An isoleucine on a helix of the target, a phage protein from Enterococcus, lay beneath a cluster of hydrophobic side chains from the starting design, a 94-residue minibinder. The effect of each change on binding was assessed by computation, and the structures too were modelled rather than measured.

Target: MSKCLDYLEKYLMGHPGKIVSLEKLKSLYADDFGENLNRKDQIVLISELKYSTTVKVINIFEKGVNKTAFCMHEKKFLNSEGN

Starting binder: SREVREMFTGVYEFLKKYGLLSEIVEKKLESALKKSPEEILITLIKILEKLKKESKDEEIKKKLDNQIDNVMAIFIQNSFDYRILFEIFGLKNN

Co-folded model of the target and the binder:
């Protein structure tokens, strides 16, 4: 698990019901770690999220622009249907 | 896929809004619609990256970066081979 994915999971757990845009995540990450999330780091993060059961990637439409964002999976749905 | 077509439309409208939809760019986009979802997304990323490199307006460059980020996320989430992204962005994987 990358440092960024670990951070994102902890942030979303601490803010129930929140949706975090990729743009916001970049800002939060830079503030907390003093380093910028680059293209390679973003590729790694999005790739890891394909297999995540806790965080999902969504596309939201805001002010006429599509934005990538993240939120928690509905854990009860995942537990009752697939296994 | 519906997700890819929505992204295409969003990028198209963005380019039109900011006066970046030249005749050459528009023809490339129209041709891309005949291709696979993977090729559509690659075309979008390449056009956006080229326009970013050519732009001297830092505000426009930031907006183009955000569009690239959004298209890239959908590309990766669709499990396409992201090695091409390293080539497009000039990133070498050692």
């Amino acid at each position: 698990m990358s440092k960024c994915l670990d951070y994102l999971e902890k942030y979303l757990m601490g803010h129930p019901g929140k949706i975090v845009s990729l743009e916001k995540l970049k800002s939060l990450y830079a503030d907390d770690f003093g380093e910028n999330l680059n293209r390679k780091d973003q590729i790694v993060l999005i790739s890891e999220l394909k297999y995540s059961t806790t965080v999902k990637v969504i596309n939201i439409f805001e002010k006429g622009v599509n934005k990538t964002a993240f939120c928690m999976h509905e854990k009860k749905f995942l537990n009752s249907e697939g296994n | 896929s519906r997700e890819v077509r929505e992204m295409f439309t969003g990028v198209y409208e963005f380019l039109k809004k900011y006066g970046l939809l030249s005749e050459i760019v528009e023809k490339k986009l129209e041709s891309a619609l005949k291709k696979s979802p993977e090729e559509i997304l690659i075309t979008l990323i390449k056009i956006l990256e080229k326009l970013k490199k050519e732009s001297k307006d830092e505000e426009i460059k930031k907006k183009l970066d955000n569009q690239i980020d959004n298209v890239m996320a959908i590309f990766i989430q669709n499990s396409f081979d992201y090695r091409i992204l390293f080539e497009i962005f000039g990133l070498k994987n050692n």

That isoleucine, the target's I43, was covered by M72 and I76 from the binder's helix 4 and Y82, L85 and F86 from helix 5. Nearby, the binder's D65 and D69 formed salt bridges with the target's R39. Each trial was compared with the parent sequence, the best-ranked design at that point.

In trial 1, E6→D in helix 1 and L85→I in helix 5 left the ranking about level. The shorter D6 made a hydrogen bond from its backbone to the target's N66, which E6 had only brushed, while I85 loosened the contact with the target's I43. Neither swap was kept.

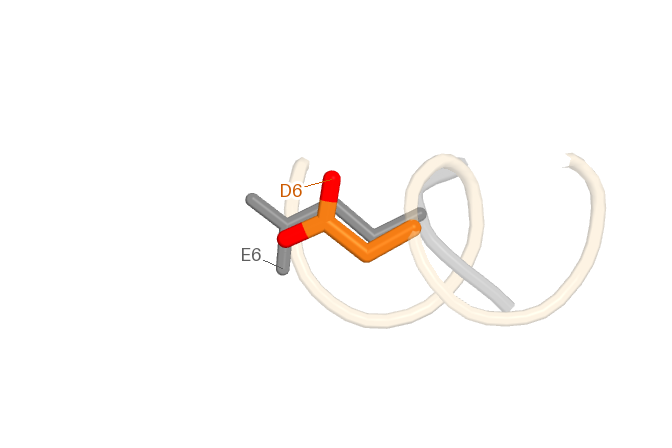
E6→D, with the old side chain gray and the new one orange; target residues, blue in these close-ups, are too distant to be drawn here. Here and below, any dashes link polar atoms that lie close in one sampled model; the discussion ignores those that don't recur across predictions.

Trial 2 combined I76→Q in helix 4 with F89→W in helix 5 and ranked worse. I76 had rested against the target's I43, I46 and S47, and F89 against its R39. The variant could not be placed reliably on the target. A polar amide on a hydrophobic patch is a plausible cause, but so is the bulkier tryptophan.

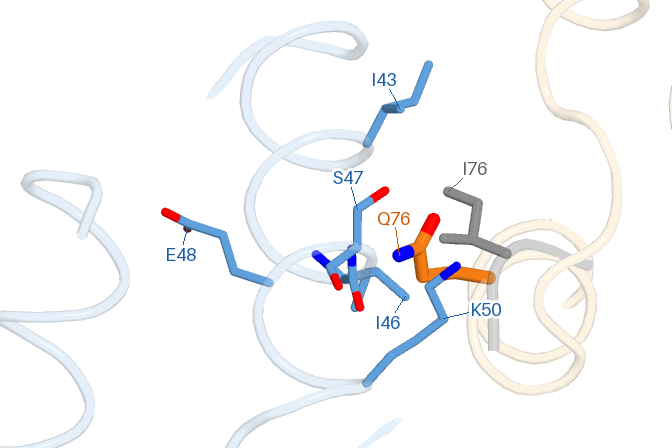
I76→Q, laid onto the earlier design's pose, with the target's I43, I46, S47, E48 and K50.

The helix 4 swaps of trial 3, D65→W and M72→Q, were predicted to be tolerated. Tryptophan gave up the salt bridge to the target's R39, and the binder's K52 and I68 lost their contacts with that arginine. Q72 hydrogen-bonded to R39 and still touched the target's I43, though no longer its Q42. Losses and gains may have cancelled, and the parent stayed.

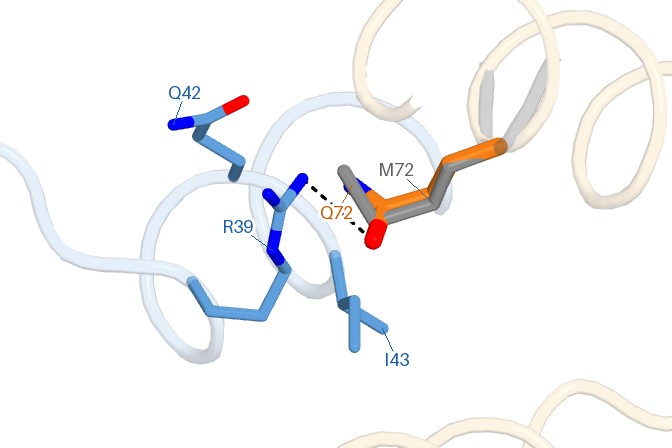
M72→Q beside the target's R39, Q42 and I43.

E49→V in helix 3, trial 4, had no clear predicted effect. The glutamate had only grazed the target's R39 and valine made no lasting contact, so this charge appeared dispensable. The swap was not adopted.

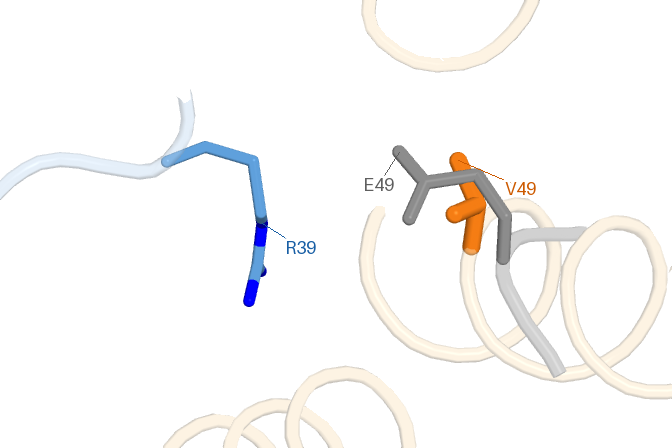
E49→V near the target's R39.

With A73→H in helix 4, trial 5 ranked about the same as the parent. Alanine had touched the target's I46 and T68. Histidine also reached L22 and Q42 and hydrogen-bonded to Q42 and T68, while the binder's S79 gained a bond to the target's K50. The added contacts brought no predicted advantage, and alanine remained.

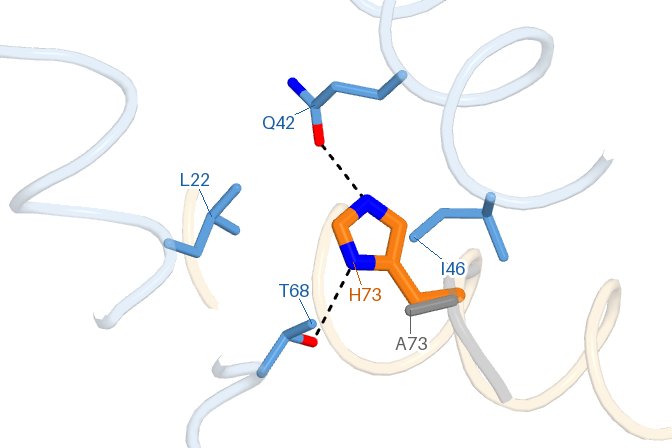
A73→H among the target's L22, Q42, I46 and T68.

Trial 6 tested L85→I alone, and predicted affinity was essentially unchanged. As before, the isomer drew back from the target's I43, suggesting that a snug fit here was not essential. Leucine was retained.

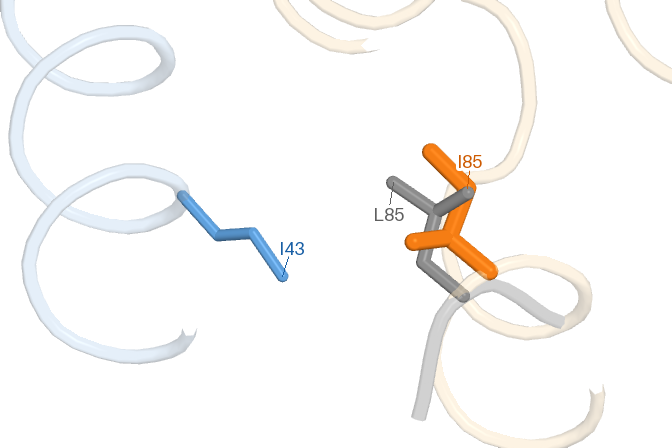
L85→I next to the target's I43.

Trial 7 paired Q77→F in helix 4 with Y82→K in helix 5, for a neutral predicted result. Glutamine had hydrogen-bonded to the backbone of the target's I46 and touched V57, whereas phenylalanine lay against V57 and K50. K82 preserved the contact with the target's I43 and bonded to its S47, and the binder's S79 again reached K50. The pair was set aside.

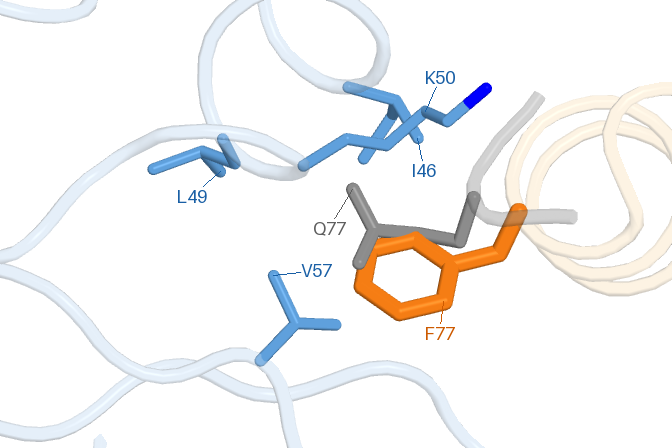
Q77→F with the target's I46, L49, K50 and V57.

In trial 8, G10→S and F14→Y, both in helix 1, ranked far better. Glycine had scarcely reached the target's N66, but serine hydrogen-bonded to its backbone. F14 had made no stable contact, whereas tyrosine settled against the target's V65. Together the hydroxyl-bearing residues seem to have anchored helix 1 to this edge of the site, though their shares could not be separated. Both entered the parent sequence.

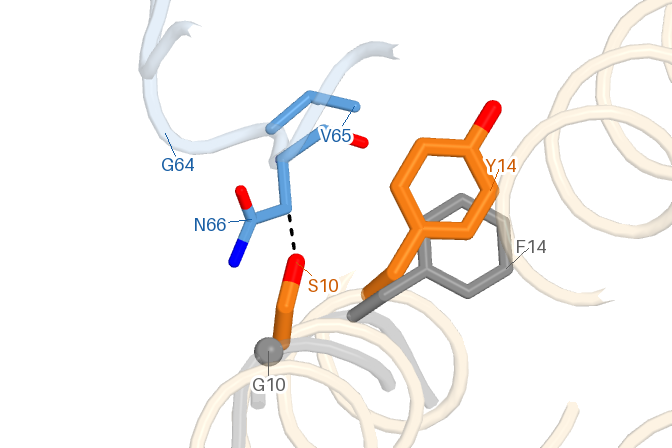
G10→S and F14→Y facing the target's G64, V65 and N66.

The predicted effect of N70→A in helix 4, trial 9, was positive. Asparagine had bonded to the backbone of the target's N66 and T68 and touched K67. Alanine sat against that N66 and bonded to T68 through its own backbone. The binder's S10 moved its bond from the backbone to the side chain of the target's N66 and reached F61, and the binder's K63 met V65, while its E3 lost a bond to the target's N59. A small, helix-favoring residue may have let the surfaces settle together. A70 was carried forward.

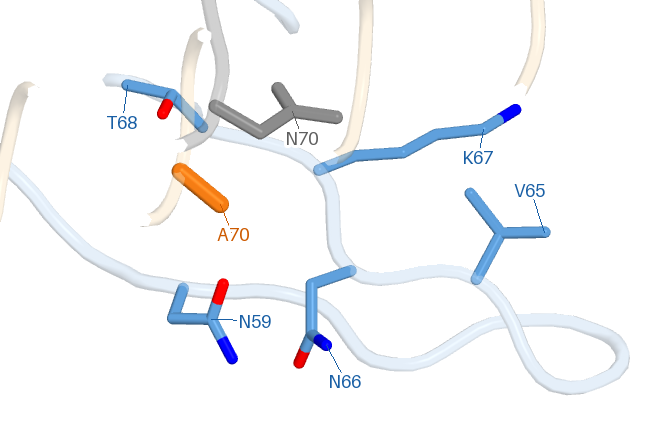
N70→A with the target's N59, V65, N66, K67 and T68.

Trial 10, with I76→K in helix 4 and K92→R in the final loop, ranked far worse, and no dependable binding arrangement emerged. I76 had covered the target's I43, I46 and S47, while K92 had hardly met its K40. Since lysine to arginine is a mild change, suspicion fell on putting a charge against hydrophobic residues. That fitted trial 2, although position 76 was never changed alone.

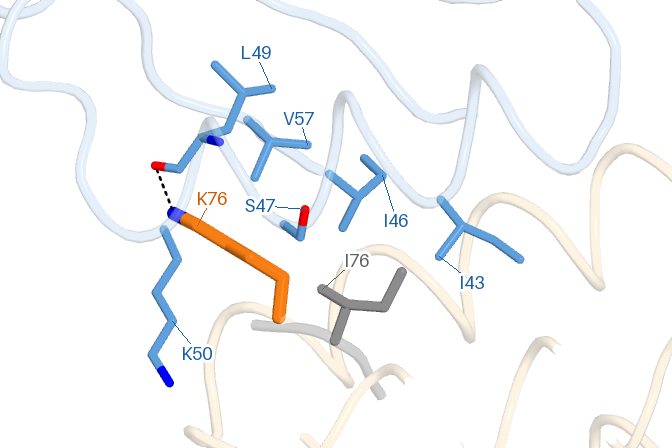
I76→K with the target's I43, I46, S47, L49, K50 and V57.

L85→D in helix 5 and L91→G in the final loop, trial 11, were predicted to be severely damaging. The leucines had lain against the target's I43 and its R39 and K40, respectively. The binder now adopted a different pose, with D85 faintly touching the target's N59 and G91 making no lasting contact. Losing either hydrophobic side chain, or both, could have dislodged it.

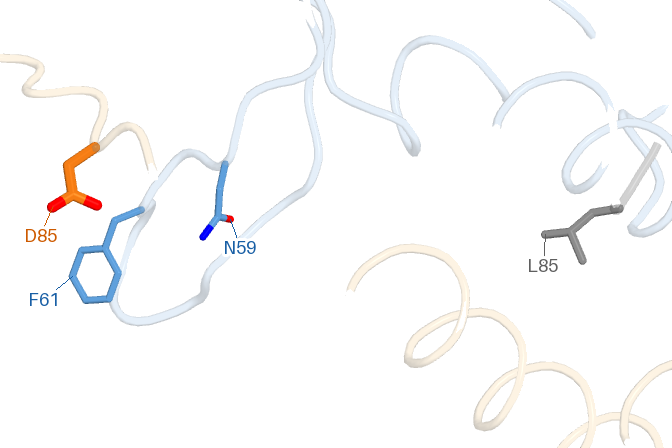
L85→D, with the old binder laid onto the new pose, near the target's N59 and F61.

Predicted affinity decreased with Q77→R in helix 4, trial 12. Arginine lost the bond to the backbone of the target's I46 and only skimmed V57 and K50. The binder's N66 and Y82 also let go of the target's E23 and S47, respectively. Phenylalanine had given up the same backbone bond without penalty in trial 7, so poorer packing or a positive charge near K50 seemed likelier explanations.

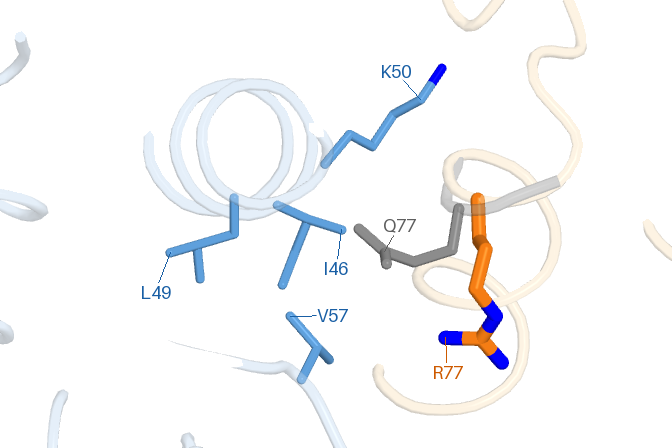
Q77→R beside the target's I46, L49, K50 and V57.

The variant in trial 13, bearing Y82→T and F86→Y in helix 5, was expected to be a stronger binder. Threonine held the contact with the target's I43 but dropped S47, and Y86 lay against the target's K40 and I43 just as phenylalanine had. These contacts did not explain the gain or show which swap supplied it. Both joined the parent sequence.

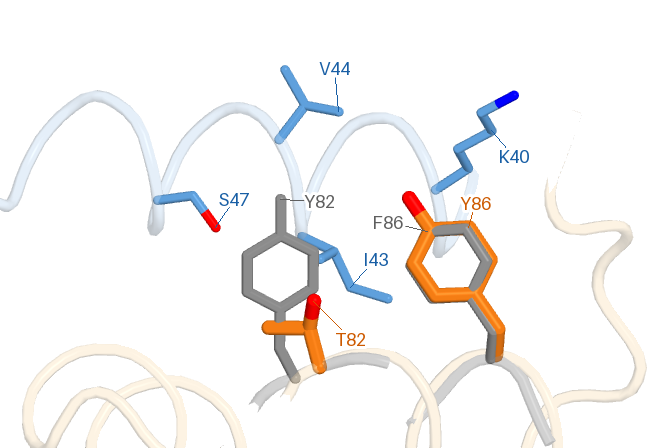
F86→Y and Y82→T with the target's K40, I43, V44 and S47.

In trial 14, M7→Q in helix 1 had a strongly negative predicted effect. Methionine had leaned on the target's N66, which glutamine hardly reached. The binder's A73 gained contact with the target's T68, but its S10, K63 and D65 parted from the target's F61, V65 and K26, respectively. The nonpolar methionine may have helped seat this whole side of the binder.

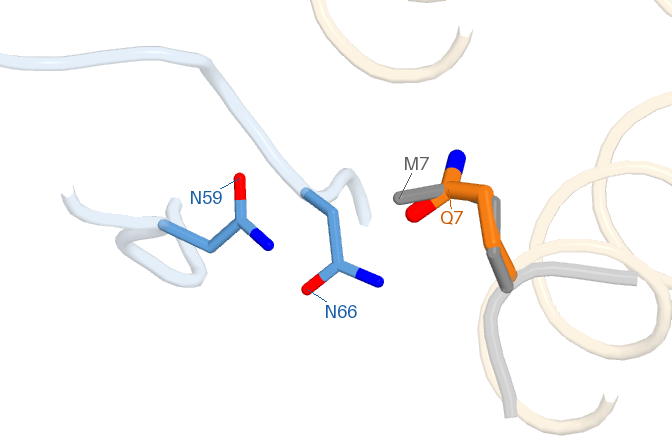
M7→Q near the target's N59 and N66.

Trial 15 made the swap A73→F in helix 4 and ranked much worse. Alanine had lightly touched the target's I46, V57 and T68. The ring pressed on I46 and V57, and the binder's Q77 lost its hold on both. Histidine had been tolerated in an earlier parent, so size alone was an incomplete explanation. It had made hydrogen bonds that phenylalanine cannot, and the nonpolar ring may instead have crowded Q77.

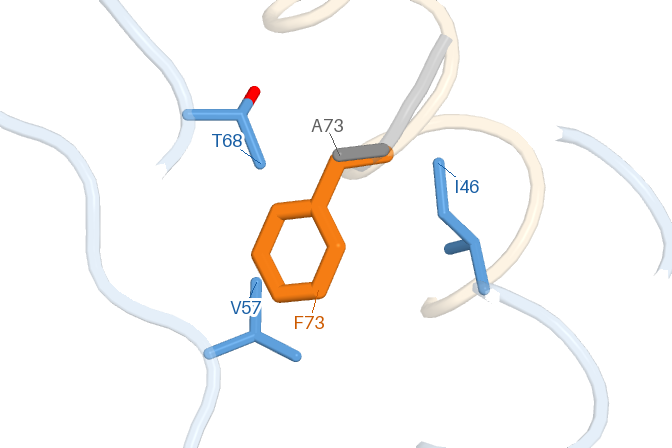
A73→F against the target's I46, V57 and T68.

K92→Q in the final loop, trial 16, made no appreciable difference to the ranking. A marginal contact with the target's K40 disappeared, suggesting that this position contributed little. The parent was unchanged.

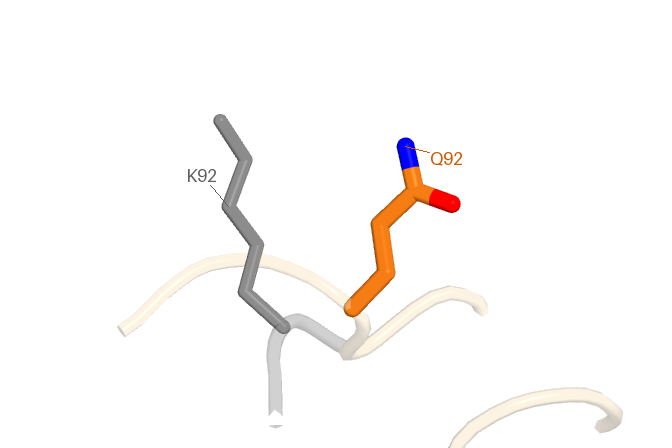
K92→Q, with no target residue near enough to be drawn.

The best design overall came from trial 13 and carried G10→S, F14→Y, N70→A, Y82→T and F86→Y. It ranked far better than the start, and its interface was predicted with confidence.

Final binder: SREVREMFTSVYEYLKKYGLLSEIVEKKLESALKKSPEEILITLIKILEKLKKESKDEEIKKKLDNQIDAVMAIFIQNSFDTRILYEIFGLKNN

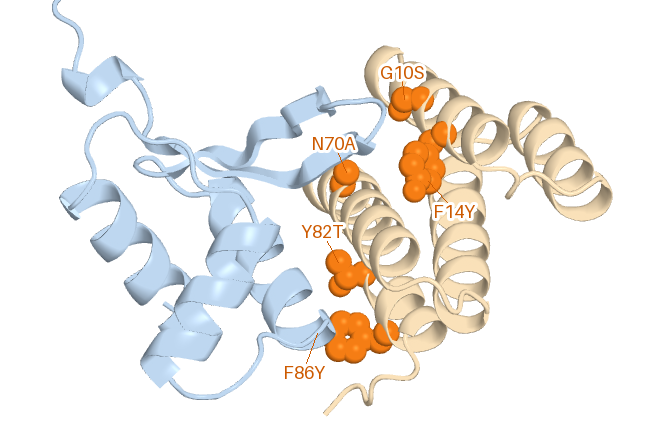
The final complex, with the target pale blue, the binder pale orange and side chains that differ from the start as orange spheres.

Overall, the predictions favored hydrophobic cover for the target's I43 and I46 and the stems of its R39 and K40, supplied by the binder's I76, L85, F89 and L91, with T82 and Y86 alongside. At the target's F61, V65 and N66, they favored methionine at binder position 7, serine and tyrosine together at 10 and 14, and a small alanine at 70. The binder's D65 and D69 complemented the target's K26 and R39, although D65 was replaceable in one pair of swaps. Binder positions 49 and 92 appeared permissive.

The predictions argued against glutamine at binder position 7, phenylalanine at 73 and arginine at 77. On evidence from paired swaps only, they also disfavored polar or charged residues at 76 and stripping the hydrophobic side chains from 85 and 91.